The target was a DUF721 domain-containing protein from the Bacteroidota/Chlorobiota group.

Target sequence: MKTSSPKPFSSILETVIQNLGIGGKLKKAEAMDKWAEVVGEQIGRVTAPVRIEGETLVVHVTSSAWRNELVFLKKELITKVNNSVGQEIIKEIIFR

Starting minibinder sequence: SPEERRIEREVLKYFLKAVLAAERGDREAARRYGKKVLELAKELREKFGKEEEEKKVKLIIRIVFAGDSPEEREARRKLREILMRALQ

The predicted pose of the binder on its target:
Amino acid sequence: MKTSSPKPFSSILETVIQNLGIGGKLKKAEAMDKWAEVVGEQIGRVTAPVRIEGETLVVHVTSSAWRNELVFLKKELITKVNNSVGQEIIKEIIFR
Amino acid sequence: SPEERRIEREVLKYFLKAVLAAERGDREAARRYGKKVLELAKELREKFGKEEEEKKVKLIIRIVFAGDSPEEREARRKLREILMRALQ
Repeated sequence: MKTSSPKPFSSILETVIQNLGIGGKLKKAEAMDKWAEVVGEQIGRVTAPVRIEGETLVVHVTSSAWRNELVFLKKELITKVNNSVGQEIIKEIIFR
Repeated sequence: SPEERRIEREVLKYFLKAVLAAERGDREAARRYGKKVLELAKELREKFGKEEEEKKVKLIIRIVFAGDSPEEREARRKLREILMRALQ
């Protein structure tokens, strides 16, 4: 006995949320608001999050010396940002 | 359960009616249908413990029907397509 696969209600709602980017937009805004808290005072004073494009966080850095050092901390910072919002919203940081 | 599935389908049906009314410019009908969606979602929470589903319905309505910007019109169009497919 074969049935058509009726779409579960919760799956339909999740499809809407994902296609409209509603949950993702809120989490991205939260992550950017929390940047200074997450990275600490020293890094926060020399950086500013600019935007998140896809899964890439773009961060402005005020000096080239700090930009070079932050590249070595990239993985740790990605982990901290994602932990701050409880999901993996970024995979990459670009320091510019 | 059959009652739960019936209410869920009514939520989707009234969602679609709200979107169609908004697309034709019938703001009062869109508001009325959206209110019905919220009432049915509340019933799902109260009768079947569907708190997370009610929260999602409220979030979608707030964002999709907040105004009439080009972005909101595009969101309603995508919602219509998803709902029409789900109700086949």

All structures and binding effects were predicted computationally, not measured.

Were the binder to take on A86Y, the first candidate, the model predicted essentially no change in binding. The starting design had no reliable placement on the target, and an aromatic ring at this helix 4 position did not supply one. The starting design remained the parent sequence.

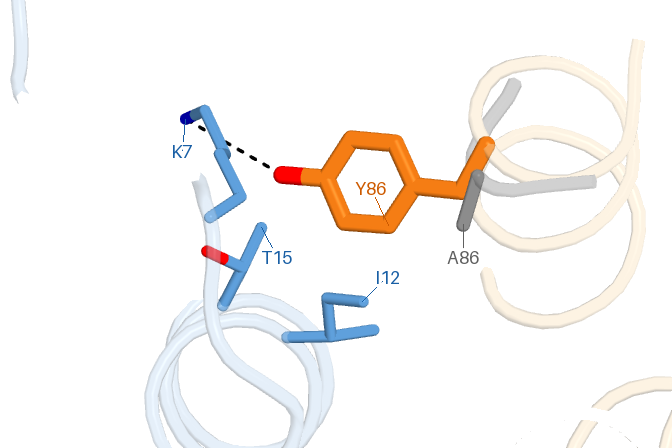
A86Y near target K7, I12 and T15, with the old binder overlaid on the new pose, the old side chain gray, the new one orange and target residues blue. In every panel, a dashed line is a polar contact in that particular model; only those that persist from model to model count as bonds in the text.

Binding was modelled for R85L, which neither helped nor hurt. The swap replaced a positive charge in helix 4 with a hydrophobic side chain, but L85 found no consistent partner on the target. It was not kept.

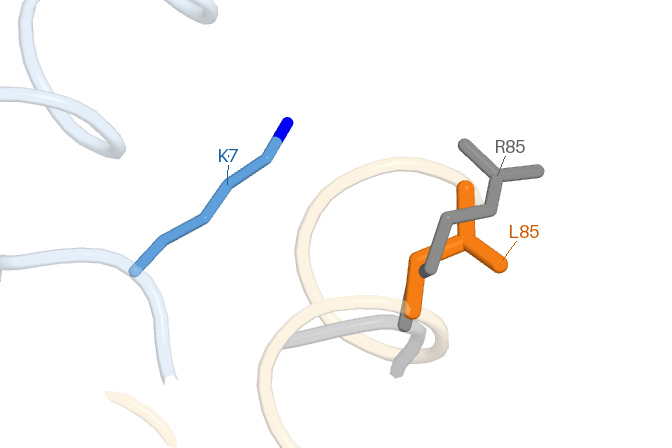
R85L near target K7.

The V11F/K78R/R85E variant was predicted to engage the target about as strongly as the parent sequence. In helix 1, F11 lay against target F9. In helix 4, R78 hydrogen-bonded to the backbone of target N19 and rested on L20, while E85 only grazed target K7. These plausible contacts brought no net benefit, and the swaps were dropped.

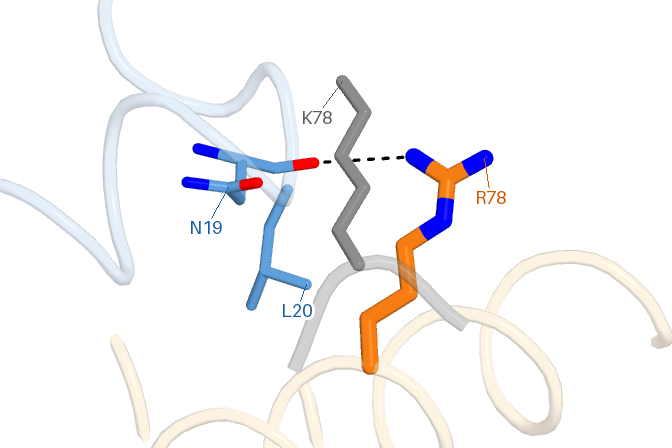
K78R beside target N19 and L20.

The Y33H variant's predicted engagement with the target remained steady. The smaller, more polar ring in helix 2 made no lasting target contact, which probably explained its neutrality. The parent sequence was unchanged.

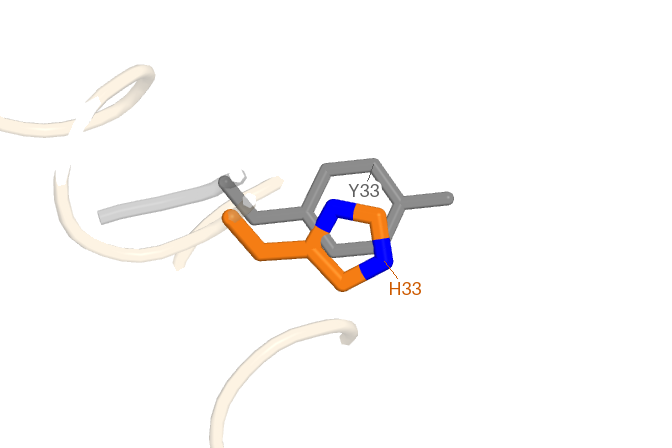
Y33H, with no target residue close enough to be drawn.

Once R85Q was in the sequence, computed affinity was about the same. Like leucine before it, the neutral, polar glutamine formed no persistent contact from helix 4, suggesting that position 85 had little to offer. The swap was set aside.

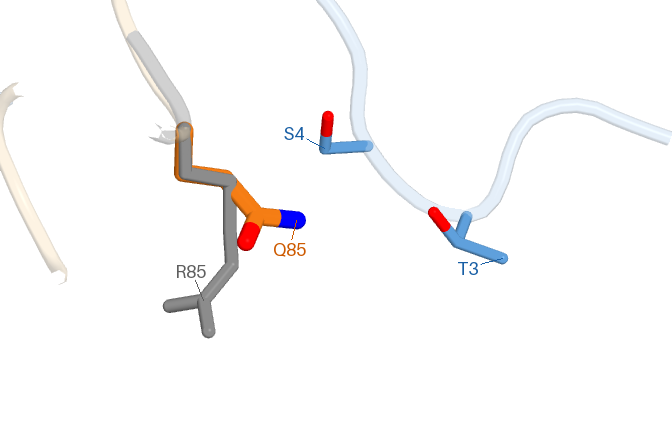
R85Q near target T3 and S4, with the old binder overlaid on the new pose.

The K50M swap boosted predicted affinity. Whereas the lysine-bearing design had no dependable pose, M50 reached from a binder loop to pack against target F9. A flexible, uncharged side chain suits an aromatic surface, and covering this one may have helped the binder settle. This candidate became the parent sequence.

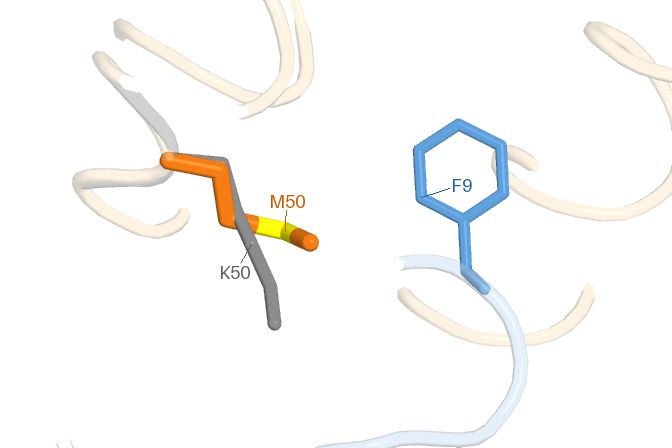
K50M beside target F9, with the old binder overlaid on the new pose.

Were the binder to take on V57Y and I60V, the predicted result would be a large loss of binding. In helix 3 of the parent sequence, V57 had contacted target L13, and I60 had contacted target V16 and I17. The candidate could no longer be placed reliably. Tyrosine may have crowded this hydrophobic surface, or valine may have left a gap, but the two effects were not separated. Both swaps were discarded.

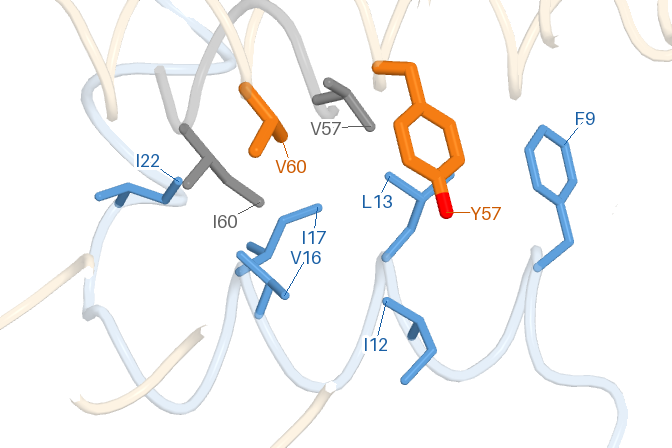
V57Y and I60V near target F9, I12, L13, V16, I17 and I22.

Binding was computed for K56R with L59M, which together hurt it. Both lay in helix 3, where K56 had packed against target L13 and I17 and formed a salt bridge with E14, while L59 had covered target I22, K25 and L26. Although the swaps preserved charge and hydrophobic character, the pose became uncertain, possibly because the side-chain shapes fitted less well. Neither was retained.

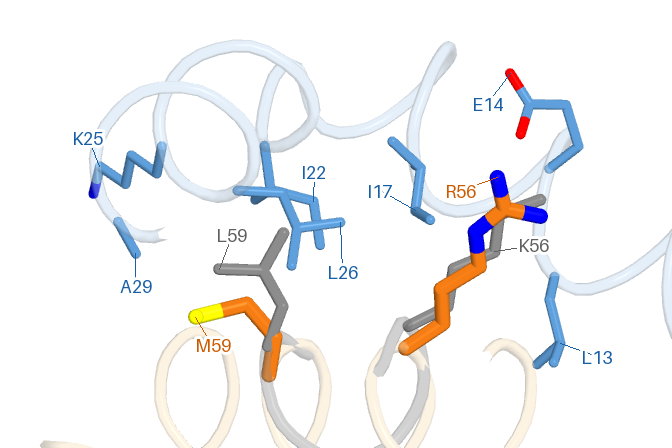
K56R and L59M near target L13, E14, I17, I22, K25, L26 and A29.

The L59R variant engaged the target less strongly in the model than the parent sequence did. Leucine's packing against target I22, K25 and L26 gave way to an unresolved pose. With the binder seated as it then was, a positive charge may have been poorly suited to two hydrophobic neighbours and a lysine. The candidate was rejected.

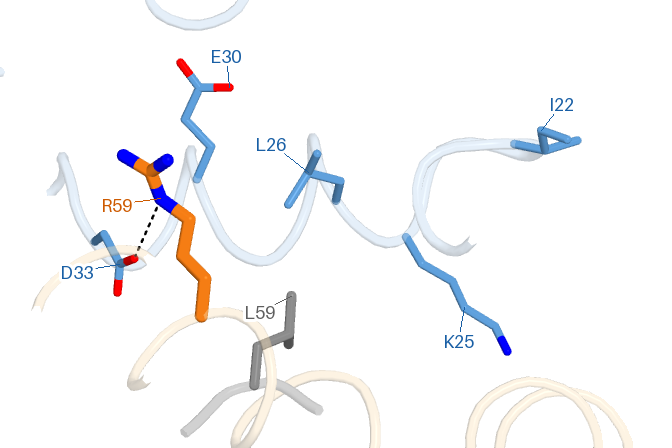
L59R near target I22, K25, L26, E30 and D33.

The I82V variant's modelled engagement held steady. In helix 4, I82 had touched target T15, V16 and N19; the shorter valine kept the first two, and binder K78 gained a hydrogen bond to the N19 backbone. Either branched side chain appeared adequate, and the parent sequence stayed as it was.

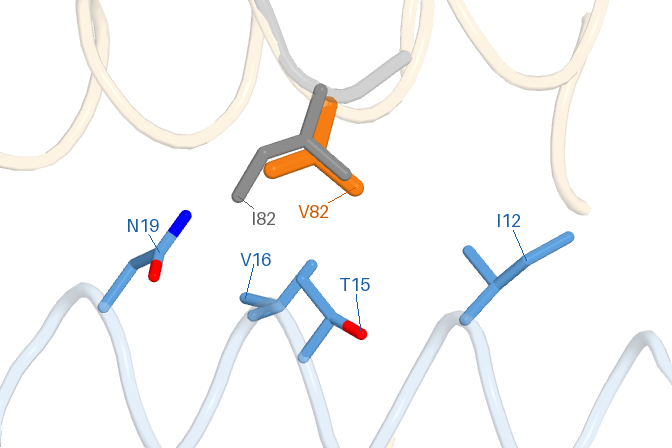
I82V near target I12, T15, V16 and N19.

Once A75Y was in the sequence, predicted affinity was much higher. The helix 4 alanine had only brushed target L20, whereas tyrosine packed against L20, I22 and K25. Its broad ring probably covered nonpolar surface that a methyl group could not reach, including the lysine's hydrocarbon stem. Helix 3 contacts also shifted: binder L59 reached target A29 and binder R62 formed a salt bridge with target D33, although binder K56 left target L13 and binder K55 approached the like-charged target K34. This became the parent sequence.

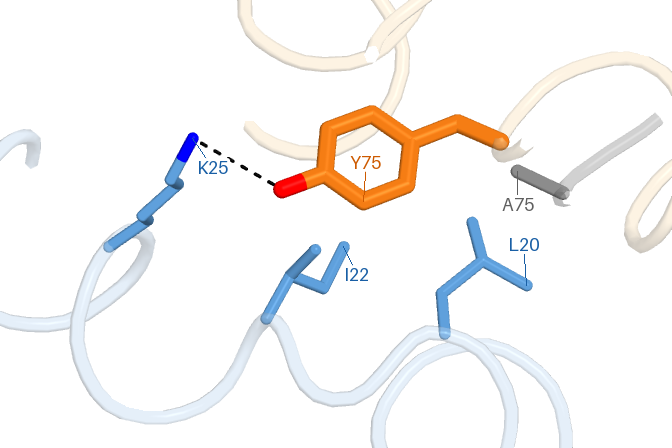
A75Y beside target L20, I22 and K25.

The L44F swap left computed affinity largely intact. Leucine and phenylalanine both packed against target F9 from helix 2, and binder V57 also met F9 in the candidate. The ring seemed merely to replace an adequate hydrophobic contact, and it was not adopted.

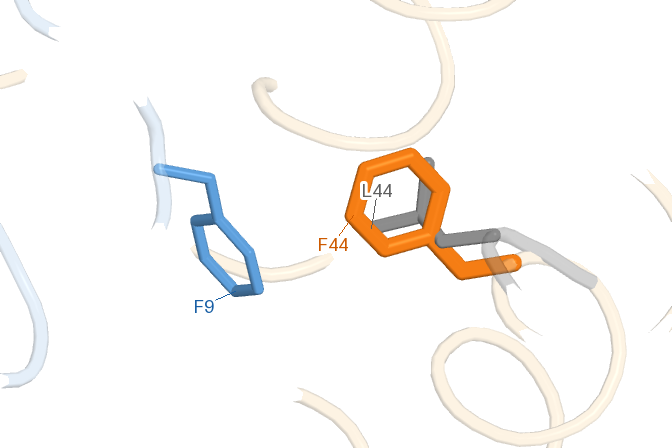
L44F beside target F9.

Were the binder to take on I63V, Y75H and K78R, a loss of binding would be expected. In helix 3, I63 had spanned target I22, K25 and L26, but valine reached only I22. In helix 4, H75 kept target L20 while losing I22 and K25, and R78 preserved lysine's contacts and added packing against target N19. The salt bridge from binder R62 to target D33 disappeared, and binder E52 neared the like-charged target E30. Reduced hydrophobic coverage was a plausible cause, though no single swap could be blamed. All three were dropped.

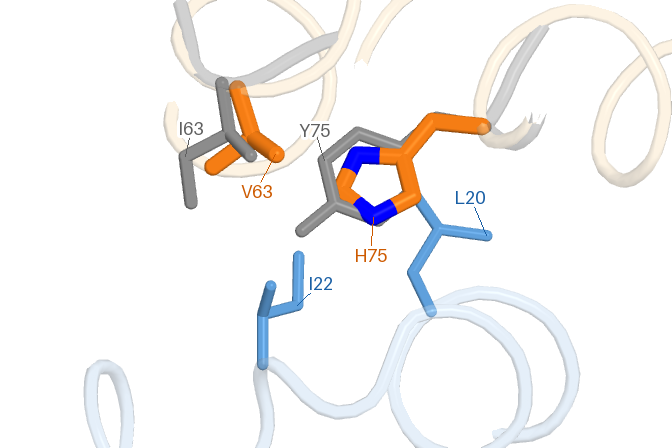
I63V and Y75H near target L20 and I22, with the old binder overlaid on the new pose.

Binding was modelled for K56G, which made little difference. Glycine gave up the helix 3 lysine's salt bridge with target E14 and its packing against I17, suggesting that these were dispensable. There may also have been some compensation, since binder V57 gained target F9 and binder K55 no longer lay near target K34. The parent sequence was kept.

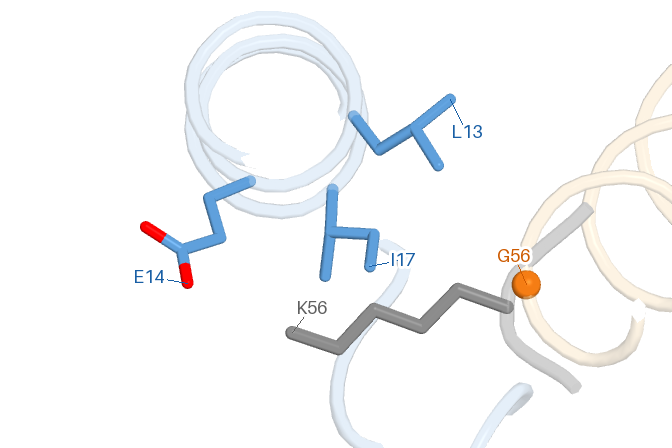
K56G near target L13, E14 and I17.

The K56L/L59R/I82V variant was predicted to engage the target more strongly than the parent sequence. L56 traded the salt bridge with target E14 for hydrophobic packing against both L13 and I17. R59 retained leucine's contacts with target L26, A29 and E30 and added a salt bridge with D33, while V82 matched isoleucine's contacts. Binder L79 also gained target L20.

L59R alone had lowered predicted binding earlier, when position 59 faced target I22, K25 and L26. Since A75Y it had faced a more acidic stretch, which may have made arginine suitable. The gain could be credited only to the three swaps together, and all entered the parent sequence.

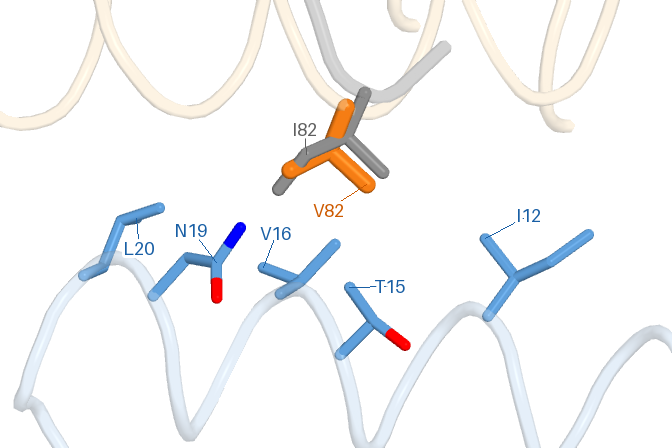
I82V near target I12, T15, V16, N19 and L20.

With A41M and K55Q, the binder's predicted engagement intensified. In helix 2, A41 had made no lasting contact, whereas the longer methionine reached target F9. Position 55 in helix 3 had no consistent partner as either lysine or glutamine. Packing around target F9 reorganized, with binder M50 returning to it as L44 and V57 withdrew. Binder I60 gained target L26, and a salt bridge between binder E4 and target K7 was lost. Better enclosure of F9 was a reasonable explanation, although A41M was not tested alone. Both swaps were carried forward.

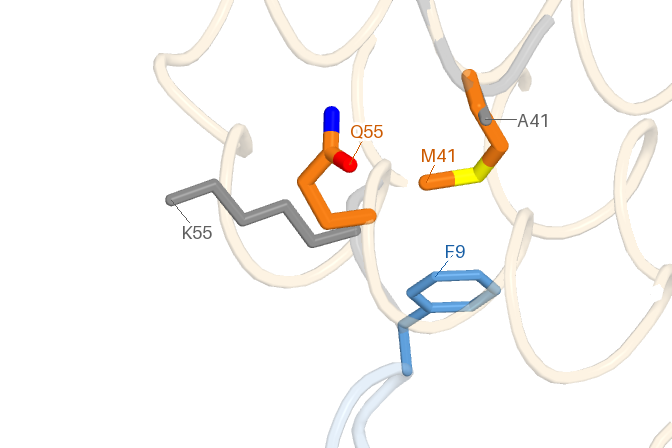
A41M and K55Q, shown with target F9.

Once R59L and V82I were in the sequence, expected affinity was lower. L59 packed against target L26, A29 and E30 but could not reproduce arginine's salt bridge with D33, and I82 touched the same target residues as valine. Binder I60 lost target L26, and binder L79 lost target L20. Because position 82 had previously tolerated either residue, the missing salt bridge was the likelier cause. The parent sequence was retained.

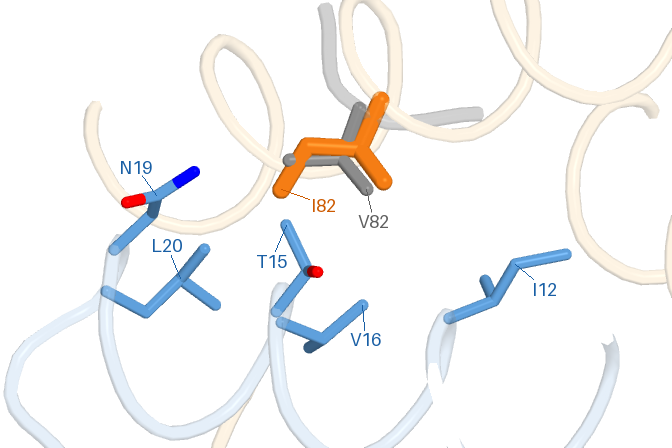
V82I near target I12, T15, V16, N19 and L20.

The E53D and R59L swaps compromised predicted affinity. In helix 3, D53 kept glutamate's contacts with target F9 and L13 and added packing and a hydrogen bond with S10. However, L59 again forfeited the salt bridge with target D33, and binder I60 again lost target L26. The repeated pattern implicated R59L without isolating it, and neither swap was kept.

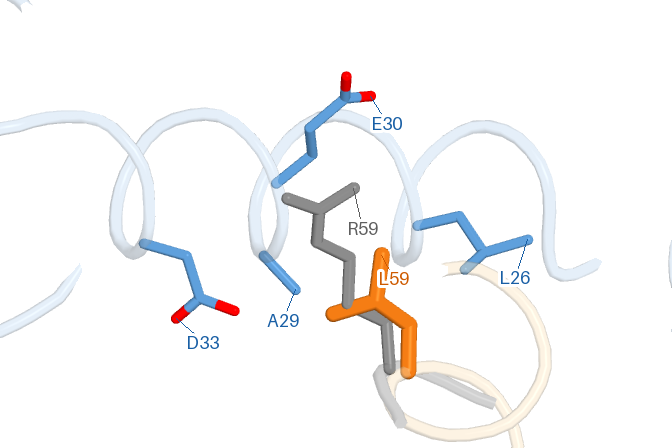
R59L near target L26, A29, E30 and D33.

Were the binder to take on R59F and K78Y, the model predicted a large loss of binding. R59 had contacted target A29 and E30 and paired with D33, while K78 had rested against target L20. With aromatic rings at both positions, no reliable pose remained. Lost charge pairing or added bulk could have been responsible, and the candidate was discarded.

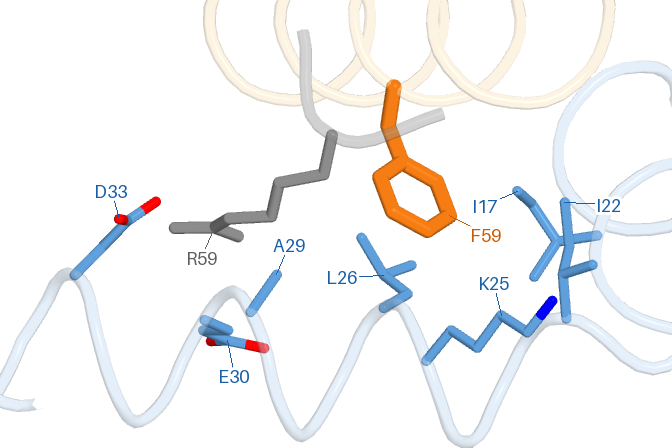
R59F near target I17, I22, K25, L26, A29, E30 and D33.

The best design overall carried A41M, K50M, K55Q, K56L, L59R, A75Y and I82V. Its predicted binding was far better than that of the starting design, and its interface was modelled with confidence.

Final sequence: SPEERRIEREVLKYFLKAVLAAERGDREAARRYGKKVLELMKELREKFGMEEEEQLVKRIIRIVFAGDSPEEREYRRKLREVLMRALQ

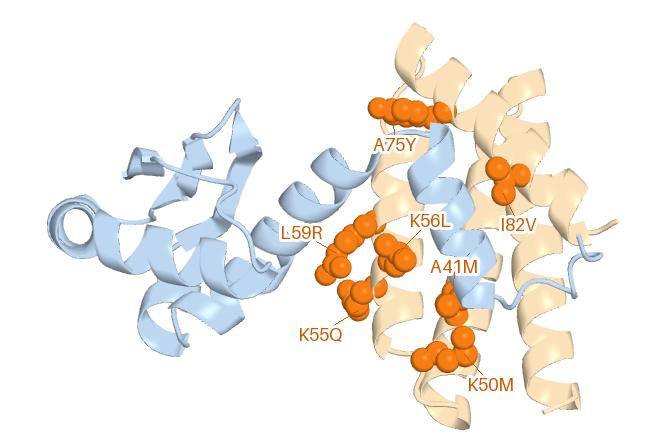
The final complex, with the target pale blue, the binder pale orange and side chains that differ from the start as orange spheres.

The predictions favored broad hydrophobic coverage of the target's helices, with charge pairing at the edge. Target F9 suited flexible nonpolar partners, binder M41 and M50, alongside V11 and L12. Target L13, V16, I17 and L26 suited the aliphatic side chains of binder L56, V57, I60, I63 and L79, with valine or isoleucine at binder position 82. The clearest single gain came from a large aromatic residue, binder Y75, against target L20, I22 and K25. Target D33 paired with binder R59 and R62, and target K25 with binder E71.

The predictions disfavored combinations that shrank binder positions 60, 63 or 75, or put aromatic rings at 57, or at 59 and 78. Arginine at binder position 59 was favored only in later designs, where it paired with target D33, and every candidate that then removed it fared worse. Swaps at binder positions 33 and 85, which made little or no contact, offered no predicted benefit.